A methionine on one helix of the target, an RCK N-terminal domain-containing protein from a bioreactor metagenome, sits amid a largely hydrophobic site edged with polar and charged residues. Every structure and outcome here is predicted, and none comes from a binding measurement.

Target sequence: MYIIIAGCSKVGAILVKKLSEEGHDVAVIDRDPEKFEQLGNGCNCMTITGVPIDEDVLKEAGIEKADALAAVTDDDNTNIMIAQIARQLYRVPKVLLETDDPERQRVLTIMGLQIICPTTLTVESFFSEMLNEEGK

Starting minibinder, 76 residues: SLEERLQALERELPQRIKLWLLFLNMFITKMKEEHPNLSEEQKEEIRIVTDFIFENIDEDKKQYKRQVEEEIRKAQ

Modelled complex:
């Protein structure tokens, strides 16, 4: 697959490394090129320095041919905007965004966006592990 | 330079506001096309999305002010 990771955050860098290791073509965007140091020397991916809502930057990253995009910058509002650009303007088939605020899930769902909320996932994981008696 | 960094910030905010308003317009247009007679629930969804879009515009304006202050501080 051809995958765009918008934001070389902690989550973004780990995603880029894992997806590249699995043989996917990955482009990563960050306005701060120092963030790409998280990828190390062995990452077979394309890095693009630029503003991730900038159309020229997104096209350089290959958004017109992307199979998927994940918006994982440090700013939730920017992530929402990137996801809407990808989904609405470029018709990327699979678009995900990270948001840290569970209260925003309802409105983002109304807008047709698919979100990953770390807080919600963490709570669900704790509930599952603490209440899961399977196998014992 | 300070002037170059401030000019970049000044260009970004209007672009973000334009995109927010475009997405709001696209949402409302799609809702009206799919539902010629909007239900009360659909009217409420338009209100919810409208409020959310303007909240994001307000937050973008606040963030722009903070970034300008930070760039001024770095230049001193």
């Amino acid at each position: 697959m051809y995958i765009i990771i918008a934001g070389c955050s902690k989550v973004g860098a780990i995603l880029v490394k894992k997806l590249s290791e699995e043989g996917h073509d990955v482009a990563v965007i960050d306005r701060d090129p120092e963030k790409f140091e998280q990828l190390g020397n062995g990452c077979n991916c394309m890095t693009i320095t630029g503003v991730p809502i900038d159309e020229d930057v997104l096209k350089e990253a290959g958004i017109e041919k992307a199979d998927a995009l994940a918006a994982v910058t440090d700013d939730d509002n920017t992530n929402i905007m990137i996801a809407q650009i990808a989904r609405q303007l470029y018709r990327v088939p699979k678009v995900l965004l990270e948001t840290d605020d569970p209260e925003r899930q309802r409105v983002l769902t109304i807008m047709g966006l698919q979100i990953i909320c770390p807080t919600t996932l963490t709570v669900e994981s704790f509930f599952s592990e603490m209440l899961n008696e399977e196998g014992k | 330079s300070l002037e170059e960094r401030l000019q970049a910030l000044e260009r970004e905010l209007p672009q973000r506001i334009k995109l927010w308003l475009l997405f709001l317009n696209m949402f409302i247009t799609k809702m009206k096309e799919e539902h010629p007679n909007l239900s009360e629930e659909q009217k409420e969804e338009i209100r919810i999305v409208t409020d959310f879009i303007f909240e994001n515009i307000d937050e973008d304006k606040k963030q722009y002010k903070r970034q300008v202050e930070e760039e001024i501080r770095k230049a001193q």

That methionine is the target's Met81, and the binder meets the surface around it with helices 1 and 2. Each step mutates the reference, the best binder so far, and is compared with it.

## Step 1: Phe23Leu, Glu45Asp

Q: What happens with Phe23Leu in helix 1 and Glu45Asp in helix 2?

A: Computed binding goes down. Phe23 lies against the target's Gln84, Ile85 and Leu89, whereas leucine reaches only Gln84. Asp45, like the glutamate, touches target Ile110. The lost hydrophobic contact is the likelier cause, though this step cannot separate the mutations.

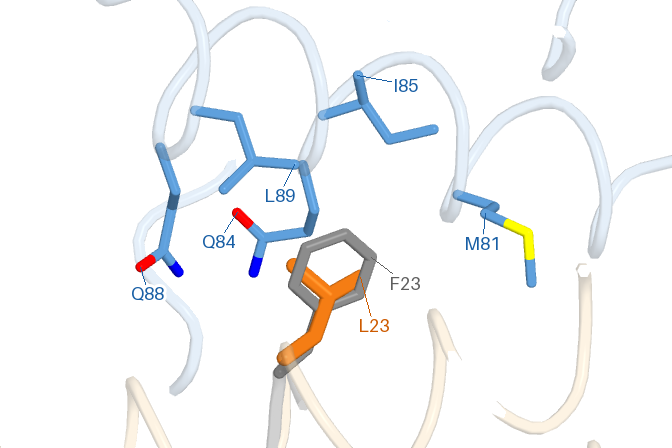
Phe23Leu, with the old side chain gray, the new one orange and target residues, including Gln84, Ile85 and Leu89, blue. These views use one predicted model apiece and draw its polar contacts as dashes; only those that persist from model to model count as bonds in the text.

## Step 2: Lys43Glu

Q: What does Lys43Glu, a charge reversal in helix 2, do?

A: Computed binding stays about level. Neither side chain makes a lasting contact with the target, which probably explains the indifference to charge. The starting design remains the reference.

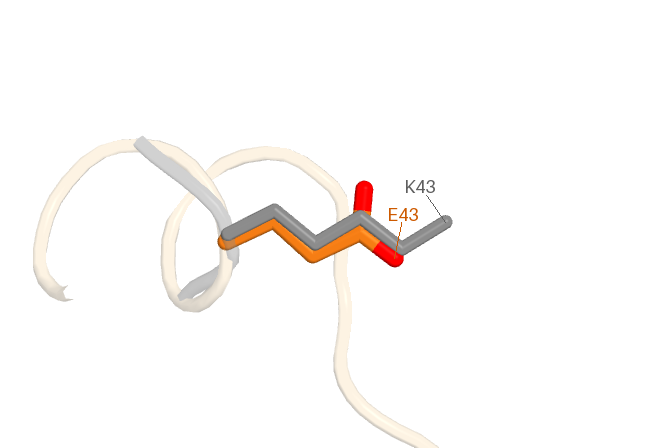
Lys43Glu, with no target residue near enough to draw.

## Step 3: Phe23Asn

Q: How does Phe23Asn fare?

A: It takes computed binding down. Asparagine keeps the contact with target Gln84 but loses Ile85 and Leu89, as leucine does. Since a polar and a hydrophobic replacement fall short in the same place, the reach of the phenyl ring seems to matter.

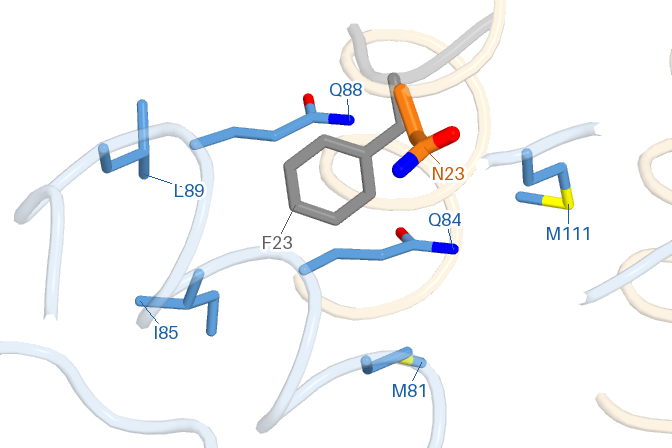
Phe23Asn beside target Gln84, Ile85 and Leu89.

## Step 4: Glu12Trp, Glu45Phe

Q: What follows from Glu12Trp in helix 1 with Glu45Phe in helix 2?

A: Computed binding goes down sharply. In the reference, Glu12 forms a salt bridge with target Arg31, and Glu45 rests on target Ile110. The variant cannot be placed reliably on the target, so its contacts are unknown. Losing the charge pair, adding bulky rings, or both could be responsible.

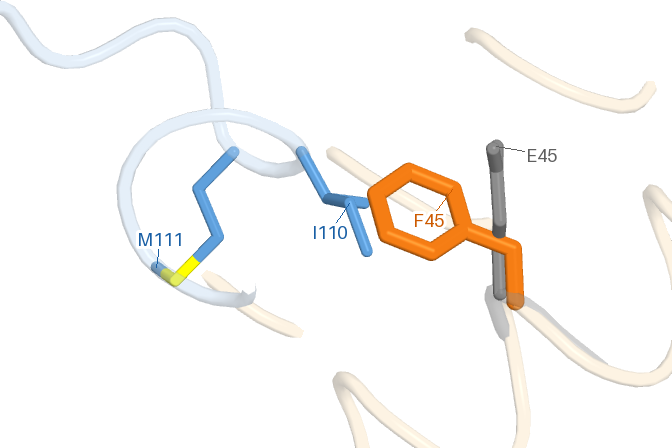
Glu45Phe laid onto the reference pose, near target Ile110 and Met111.

## Step 5: Glu12Pro, Asn56Asp

Q: How do Glu12Pro and, in helix 2, Asn56Asp affect the design?

A: They send computed binding far down. Pro12 gives up the salt bridge to target Arg31 and only grazes target Ile53. Asp56 still touches target Asn77, but trades hydrogen bonds to Asn77 and Arg104 for a salt bridge with Arg104. Binder Arg16 also loses its bridge to target Asp75, and binder Met26 leaves target Leu89. Proline lacks the backbone NH a helix uses, so it may disturb helix 1, though its share is not isolated.

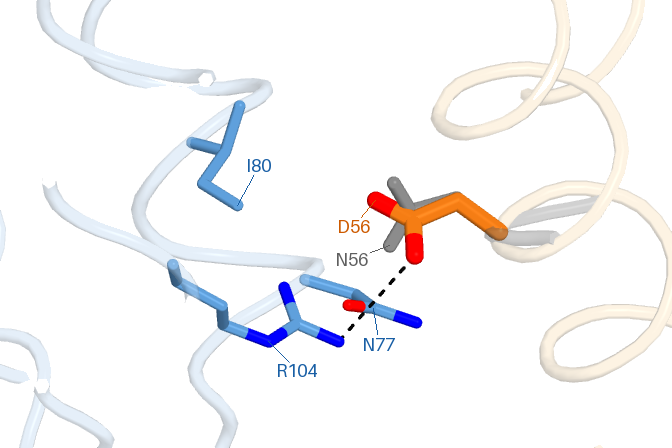
Asn56Asp among target Asn77, Ile80 and Arg104.

## Step 6: Phe52Ile

Q: What is the effect of Phe52Ile in helix 2?

A: Computed binding hardly moves, and the reference stands. Phe52 touches the target's Ile80, Arg104, Val107, Leu108 and Met111, while isoleucine keeps only Val107. Hydrogen bonding to target Asn77 rearranges: binder Asn56 swaps its bond for one involving the backbone, and binder Asp60 gains one. This may offset the lost packing.

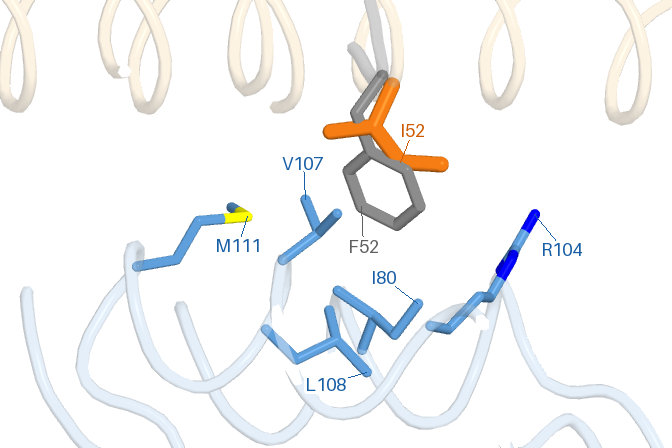
Phe52Ile facing target Ile80, Arg104, Val107, Leu108 and Met111.

## Step 7: Arg16Leu, Leu22Trp

Q: What comes of Arg16Leu and Leu22Trp, both in helix 1?

A: Computed binding goes down steeply. In the reference, Arg16 lies along target Ile53 and Met81, hydrogen bonds to Thr78 and pairs with Asp75, while Leu22 meets target Leu89. The variant has no dependable predicted placement. Leucine cannot make arginine's polar contacts and tryptophan may be too large, but either explanation is an inference.

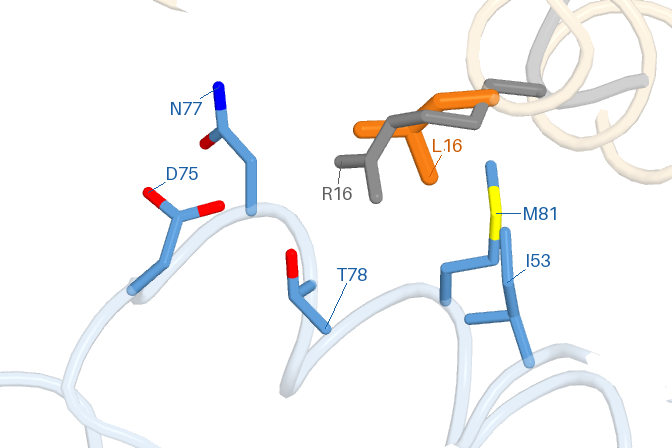
Arg16Leu laid onto the reference pose, near target Ile53, Asp75, Thr78 and Met81.

## Step 8: Asp60Leu

Q: How does the design respond to Asp60Leu in helix 2?

A: Its computed binding goes down. Asp60 just brushes target Asn77, and leucine finds no stable partner. Elsewhere, binder Arg16 loses its salt bridge to target Asp75, and binder Trp20 and Met26 lose target Asn77 and Leu89, respectively. A hydrophobic residue at this polar edge may shift how the binder sits.

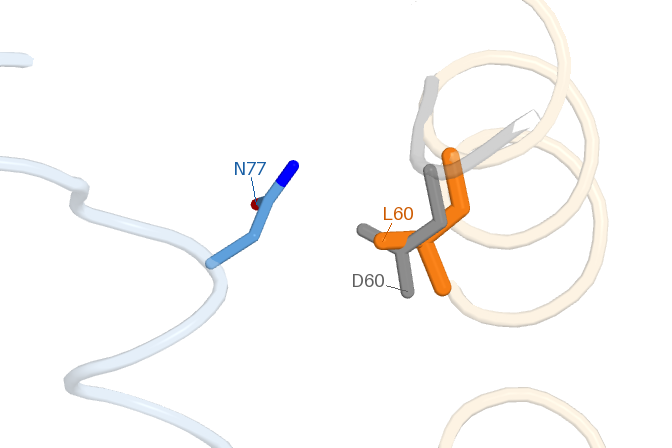
Asp60Leu near target Asn77.

## Step 9: Asn56Leu

Q: What does Asn56Leu do?

A: Computed binding goes up, and this variant becomes the reference. Leucine stays against target Asn77 but gives up asparagine's hydrogen bonds to Asn77 and Arg104. Its binder neighbours take over: Glu55 and Glu59 form salt bridges with target Arg104, and Glu59 hydrogen bonds to Asn77. The gain plausibly comes from freeing these target groups to pair with the glutamates.

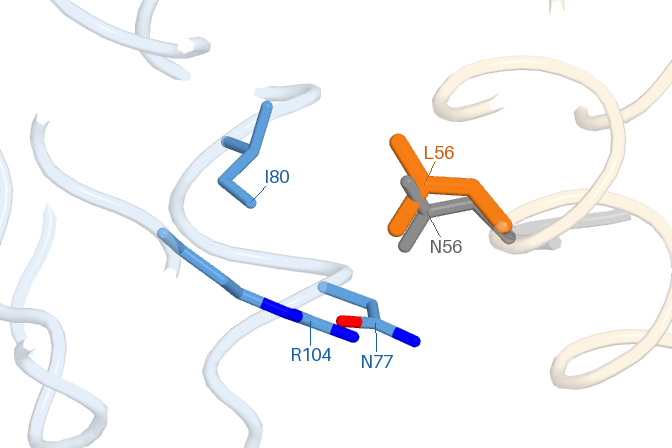
Asn56Leu among target Asn77, Ile80 and Arg104.

## Step 10: Pro14Glu, Ile53Lys

Q: What happens with Pro14Glu in helix 1 and Ile53Lys in helix 2?

A: Together they bring computed binding up, and both join Leu56 in the reference. The binder's Ile53 only skims target Met111, whereas Lys53 hydrogen bonds to target Gln84. Position 14 has no persistent target contact before or after, but removing a proline may steady helix 1. Either mutation could supply the gain.

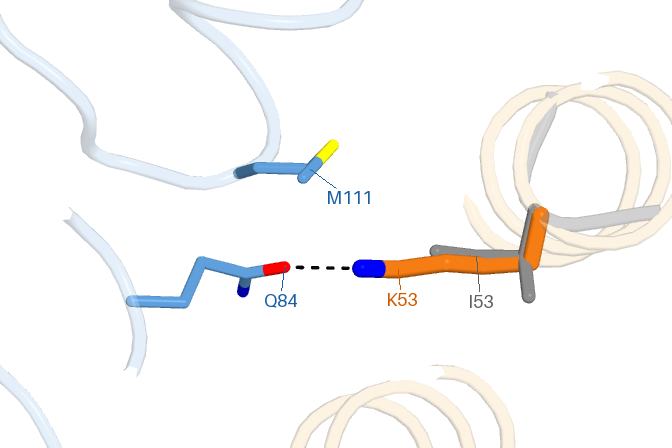
Binder Ile53Lys beside target Gln84 and Met111.

## Step 11: Phe52Trp, Asp60Asn

Q: How do Phe52Trp and Asp60Asn fare together?

A: Computed binding goes down. Trp52 keeps the target's Ile80, Val107, Leu108 and Met111 but loses Arg104, which also loses its salt bridge with binder Glu55. Asn60 turns a faint contact with target Asn77 into a hydrogen bond, and binder Leu56 gains a backbone bond there. Binder Arg16 comes close to the like-charged target Arg31. The larger ring may displace Arg104, though this step alone cannot assign the loss.

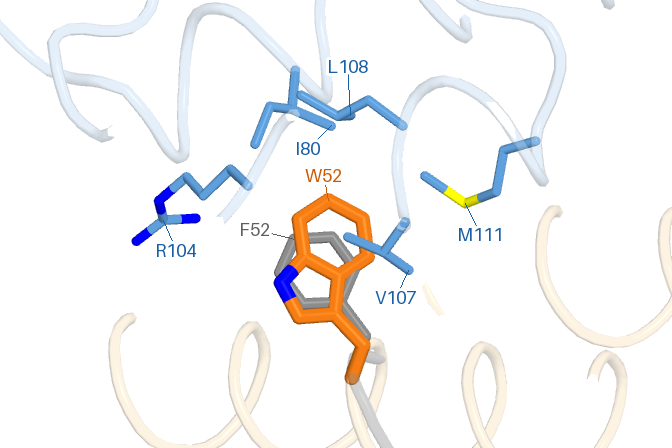
Phe52Trp facing target Ile80, Arg104, Val107, Leu108 and Met111.

## Step 12: Arg16Leu, Glu59Asp

Q: What results from Arg16Leu with Glu59Asp in helix 2?

A: The pair takes computed binding down. Leu16 loses the hydrogen bond to target Thr78 and scarcely reaches target Ile53 and Met81. Asp59 preserves the glutamate's bonds to target Asn77 and Arg104. Binder Leu56 gains target Ile80, but binder Glu12 and Trp20 lose target Arg31 and Asn77, respectively. The losses cluster on helix 1, suggesting Arg16Leu as the cause without proving it.

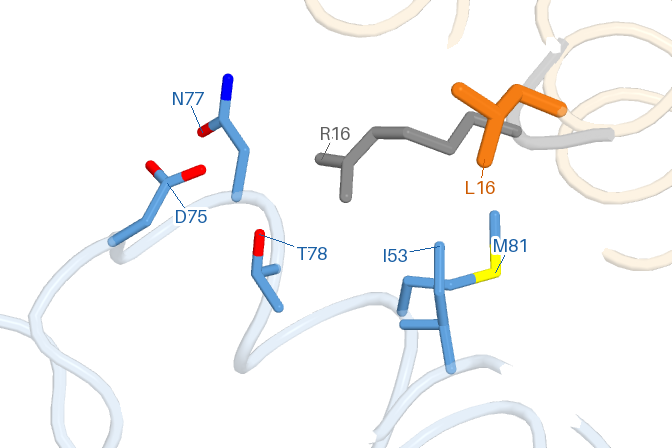
Arg16Leu near target Ile53, Asp75, Thr78 and Met81.

## Step 13: Glu14Leu

Q: What is the effect of Glu14Leu?

A: Computed binding is essentially unchanged, so Glu14 stays. Neither residue engages the target steadily. If this position contributes in step 10, the removal of proline is a likelier reason than the added charge.

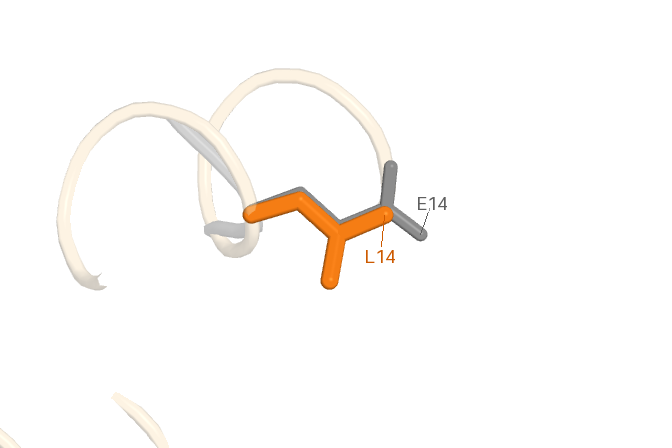
Glu14Leu, with no target residue near enough to draw.

## Step 14: Phe23His

Q: How does the design respond to Phe23His?

A: Computed binding goes down. In the reference, Phe23 touches the target's Gln84, Ile85, Gln88 and Leu89. Histidine loses Ile85, keeps the rest and adds a hydrogen bond to Gln88, while binder Leu22 gains target Leu89. Leucine, asparagine and histidine all miss Ile85, which suggests that covering it matters more than an extra polar bond.

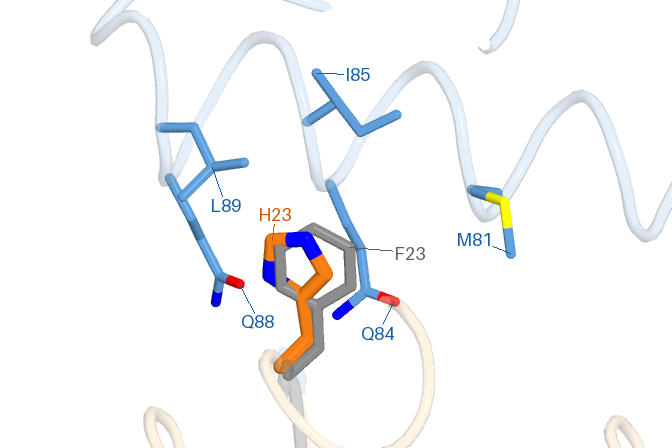
Phe23His beside target Gln84, Ile85, Gln88 and Leu89.

## Step 15: Lys53Ala

Q: What does Lys53Ala do?

A: It leaves computed binding about the same, and the reference keeps lysine. Alanine loses the hydrogen bond to target Gln84 and makes no regular contact in its place, so that bond appears to add little. The gain in step 10 may owe more to removing the binder's Pro14 or Ile53 than to their replacements.

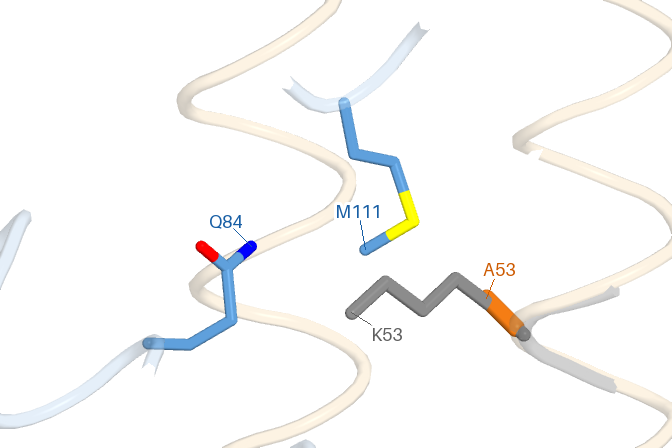
Lys53Ala beside target Gln84 and Met111.

## Step 16: Ile48Leu

Q: How does Ile48Leu in helix 2 fare?

A: Computed binding holds roughly steady, and Ile48 is retained. Isoleucine sits against target Val107 and Ile110, while leucine touches these and Arg106 only lightly. A hydrophobic side chain of equal size seems sufficient here, even with a looser fit.

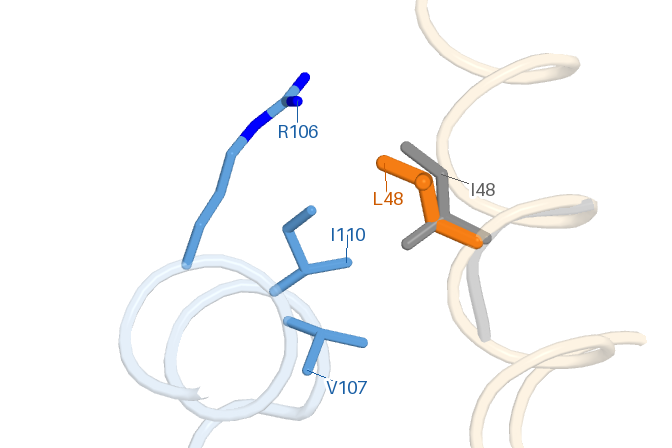
Ile48Leu near target Arg106, Val107 and Ile110.

## Step 17: Lys43Glu, Glu45Lys

Q: What follows from the charge reversals Lys43Glu and Glu45Lys?

A: There is little change in computed binding, and neither is kept. Position 43 still has no lasting target contact, and Lys45 leans on target Ile110 as glutamate does. That contact probably uses the hydrocarbon stem both side chains share, whatever their charge.

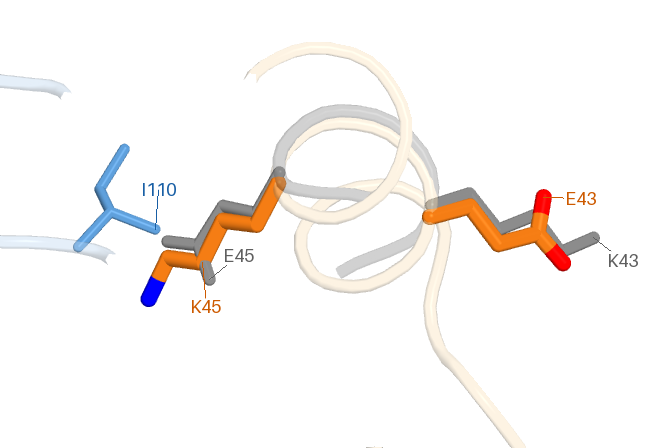
Glu45Lys and Lys43Glu, with target Ile110.

## Step 18: Asp60Asn

Q: What does Asp60Asn do on its own?

A: Computed binding stays about level, so Asp60 remains. Asparagine hydrogen bonds to target Asn77, which aspartate only brushes, and binder Leu56 gains a backbone bond to Asn77 and contact with target Ile80. Binder Arg16 nears target Arg31, and their repulsion may cancel these gains. The neutral result points to Phe52Trp as the source of the loss in step 11.

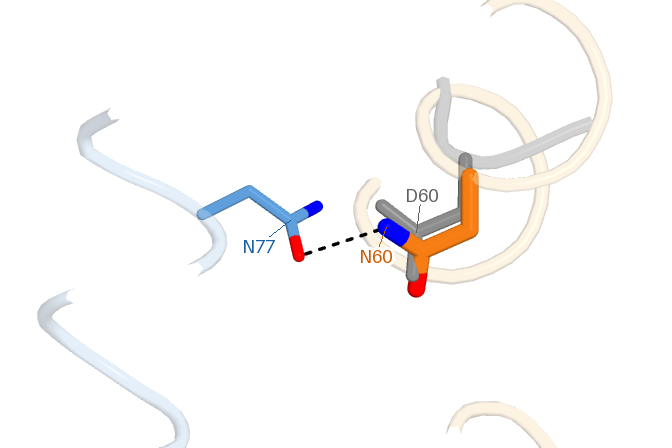
Asp60Asn near target Asn77.

## Step 19: Ile48Leu, Lys62Ala

Q: What happens with Ile48Leu and Lys62Ala, both in helix 2?

A: Computed binding is much as before, and the reference stands. Leu48 again exchanges firm contact with target Val107 and Ile110 for a light touch on them and Arg106. Neither lysine nor alanine at position 62 engages the target consistently, so that side chain appears dispensable.

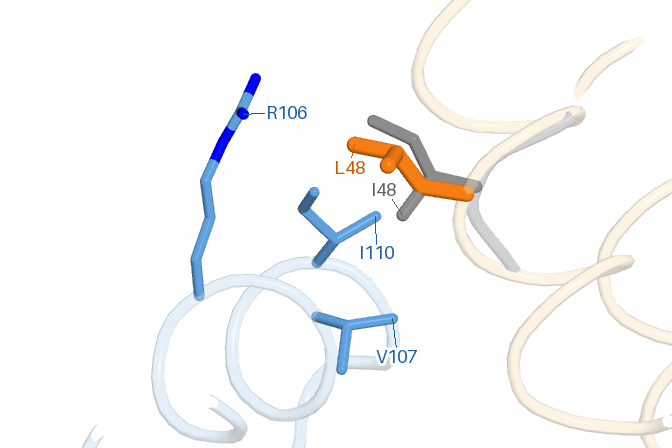
Ile48Leu beside target Arg106, Val107 and Ile110.

## What this target wants

The best design comes from step 10 and carries Pro14Glu, Ile53Lys and Asn56Leu. Its computed binding is far above that of the start, and its interface is predicted with confidence.

Final sequence: SLEERLQALERELEQRIKLWLLFLNMFITKMKEEHPNLSEEQKEEIRIVTDFKFELIDEDKKQYKRQVEEEIRKAQ

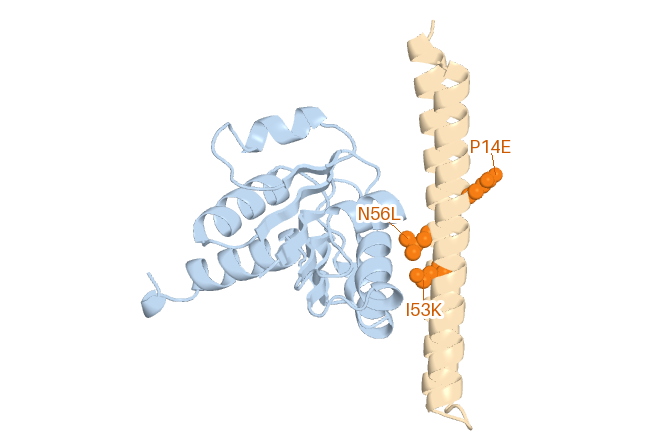
The final complex, with the target pale blue, the binder pale orange and side chains that differ from the start as orange spheres.

On binder helix 1, the predictions favor hydrophobic cover for the target from Ile80 to Leu89. Leu19 and Trp20, never mutated here, meet target Met81. Position 23 does best with phenylalanine, the only residue tried there that reaches target Ile85. The predictions also favor keeping Glu12 opposite target Arg31, and Arg16 against target Ile53, Thr78 and Met81, although this evidence comes from paired mutations.

On helix 2, they favor hydrophobic residues at positions 48, 49 and 52 over the target's Val107, Ile110 and Met111, with leucine tolerated at 48 and isoleucine at 52. The clearest single gain is leucine at 56, accompanied by acidic residues at 55 and 59 that pair with target Arg104. Position 60 suits a polar residue near target Asn77. Binder positions 14, 43, 53 and 62 accept substitutions, and 45 accepts lysine.

The predictions disfavor smaller or more polar residues at binder position 23, tryptophan at 52 and leucine at 60. The largest computed losses come from pairs that remove Glu12 or Arg16 while introducing proline or bulky aromatic rings.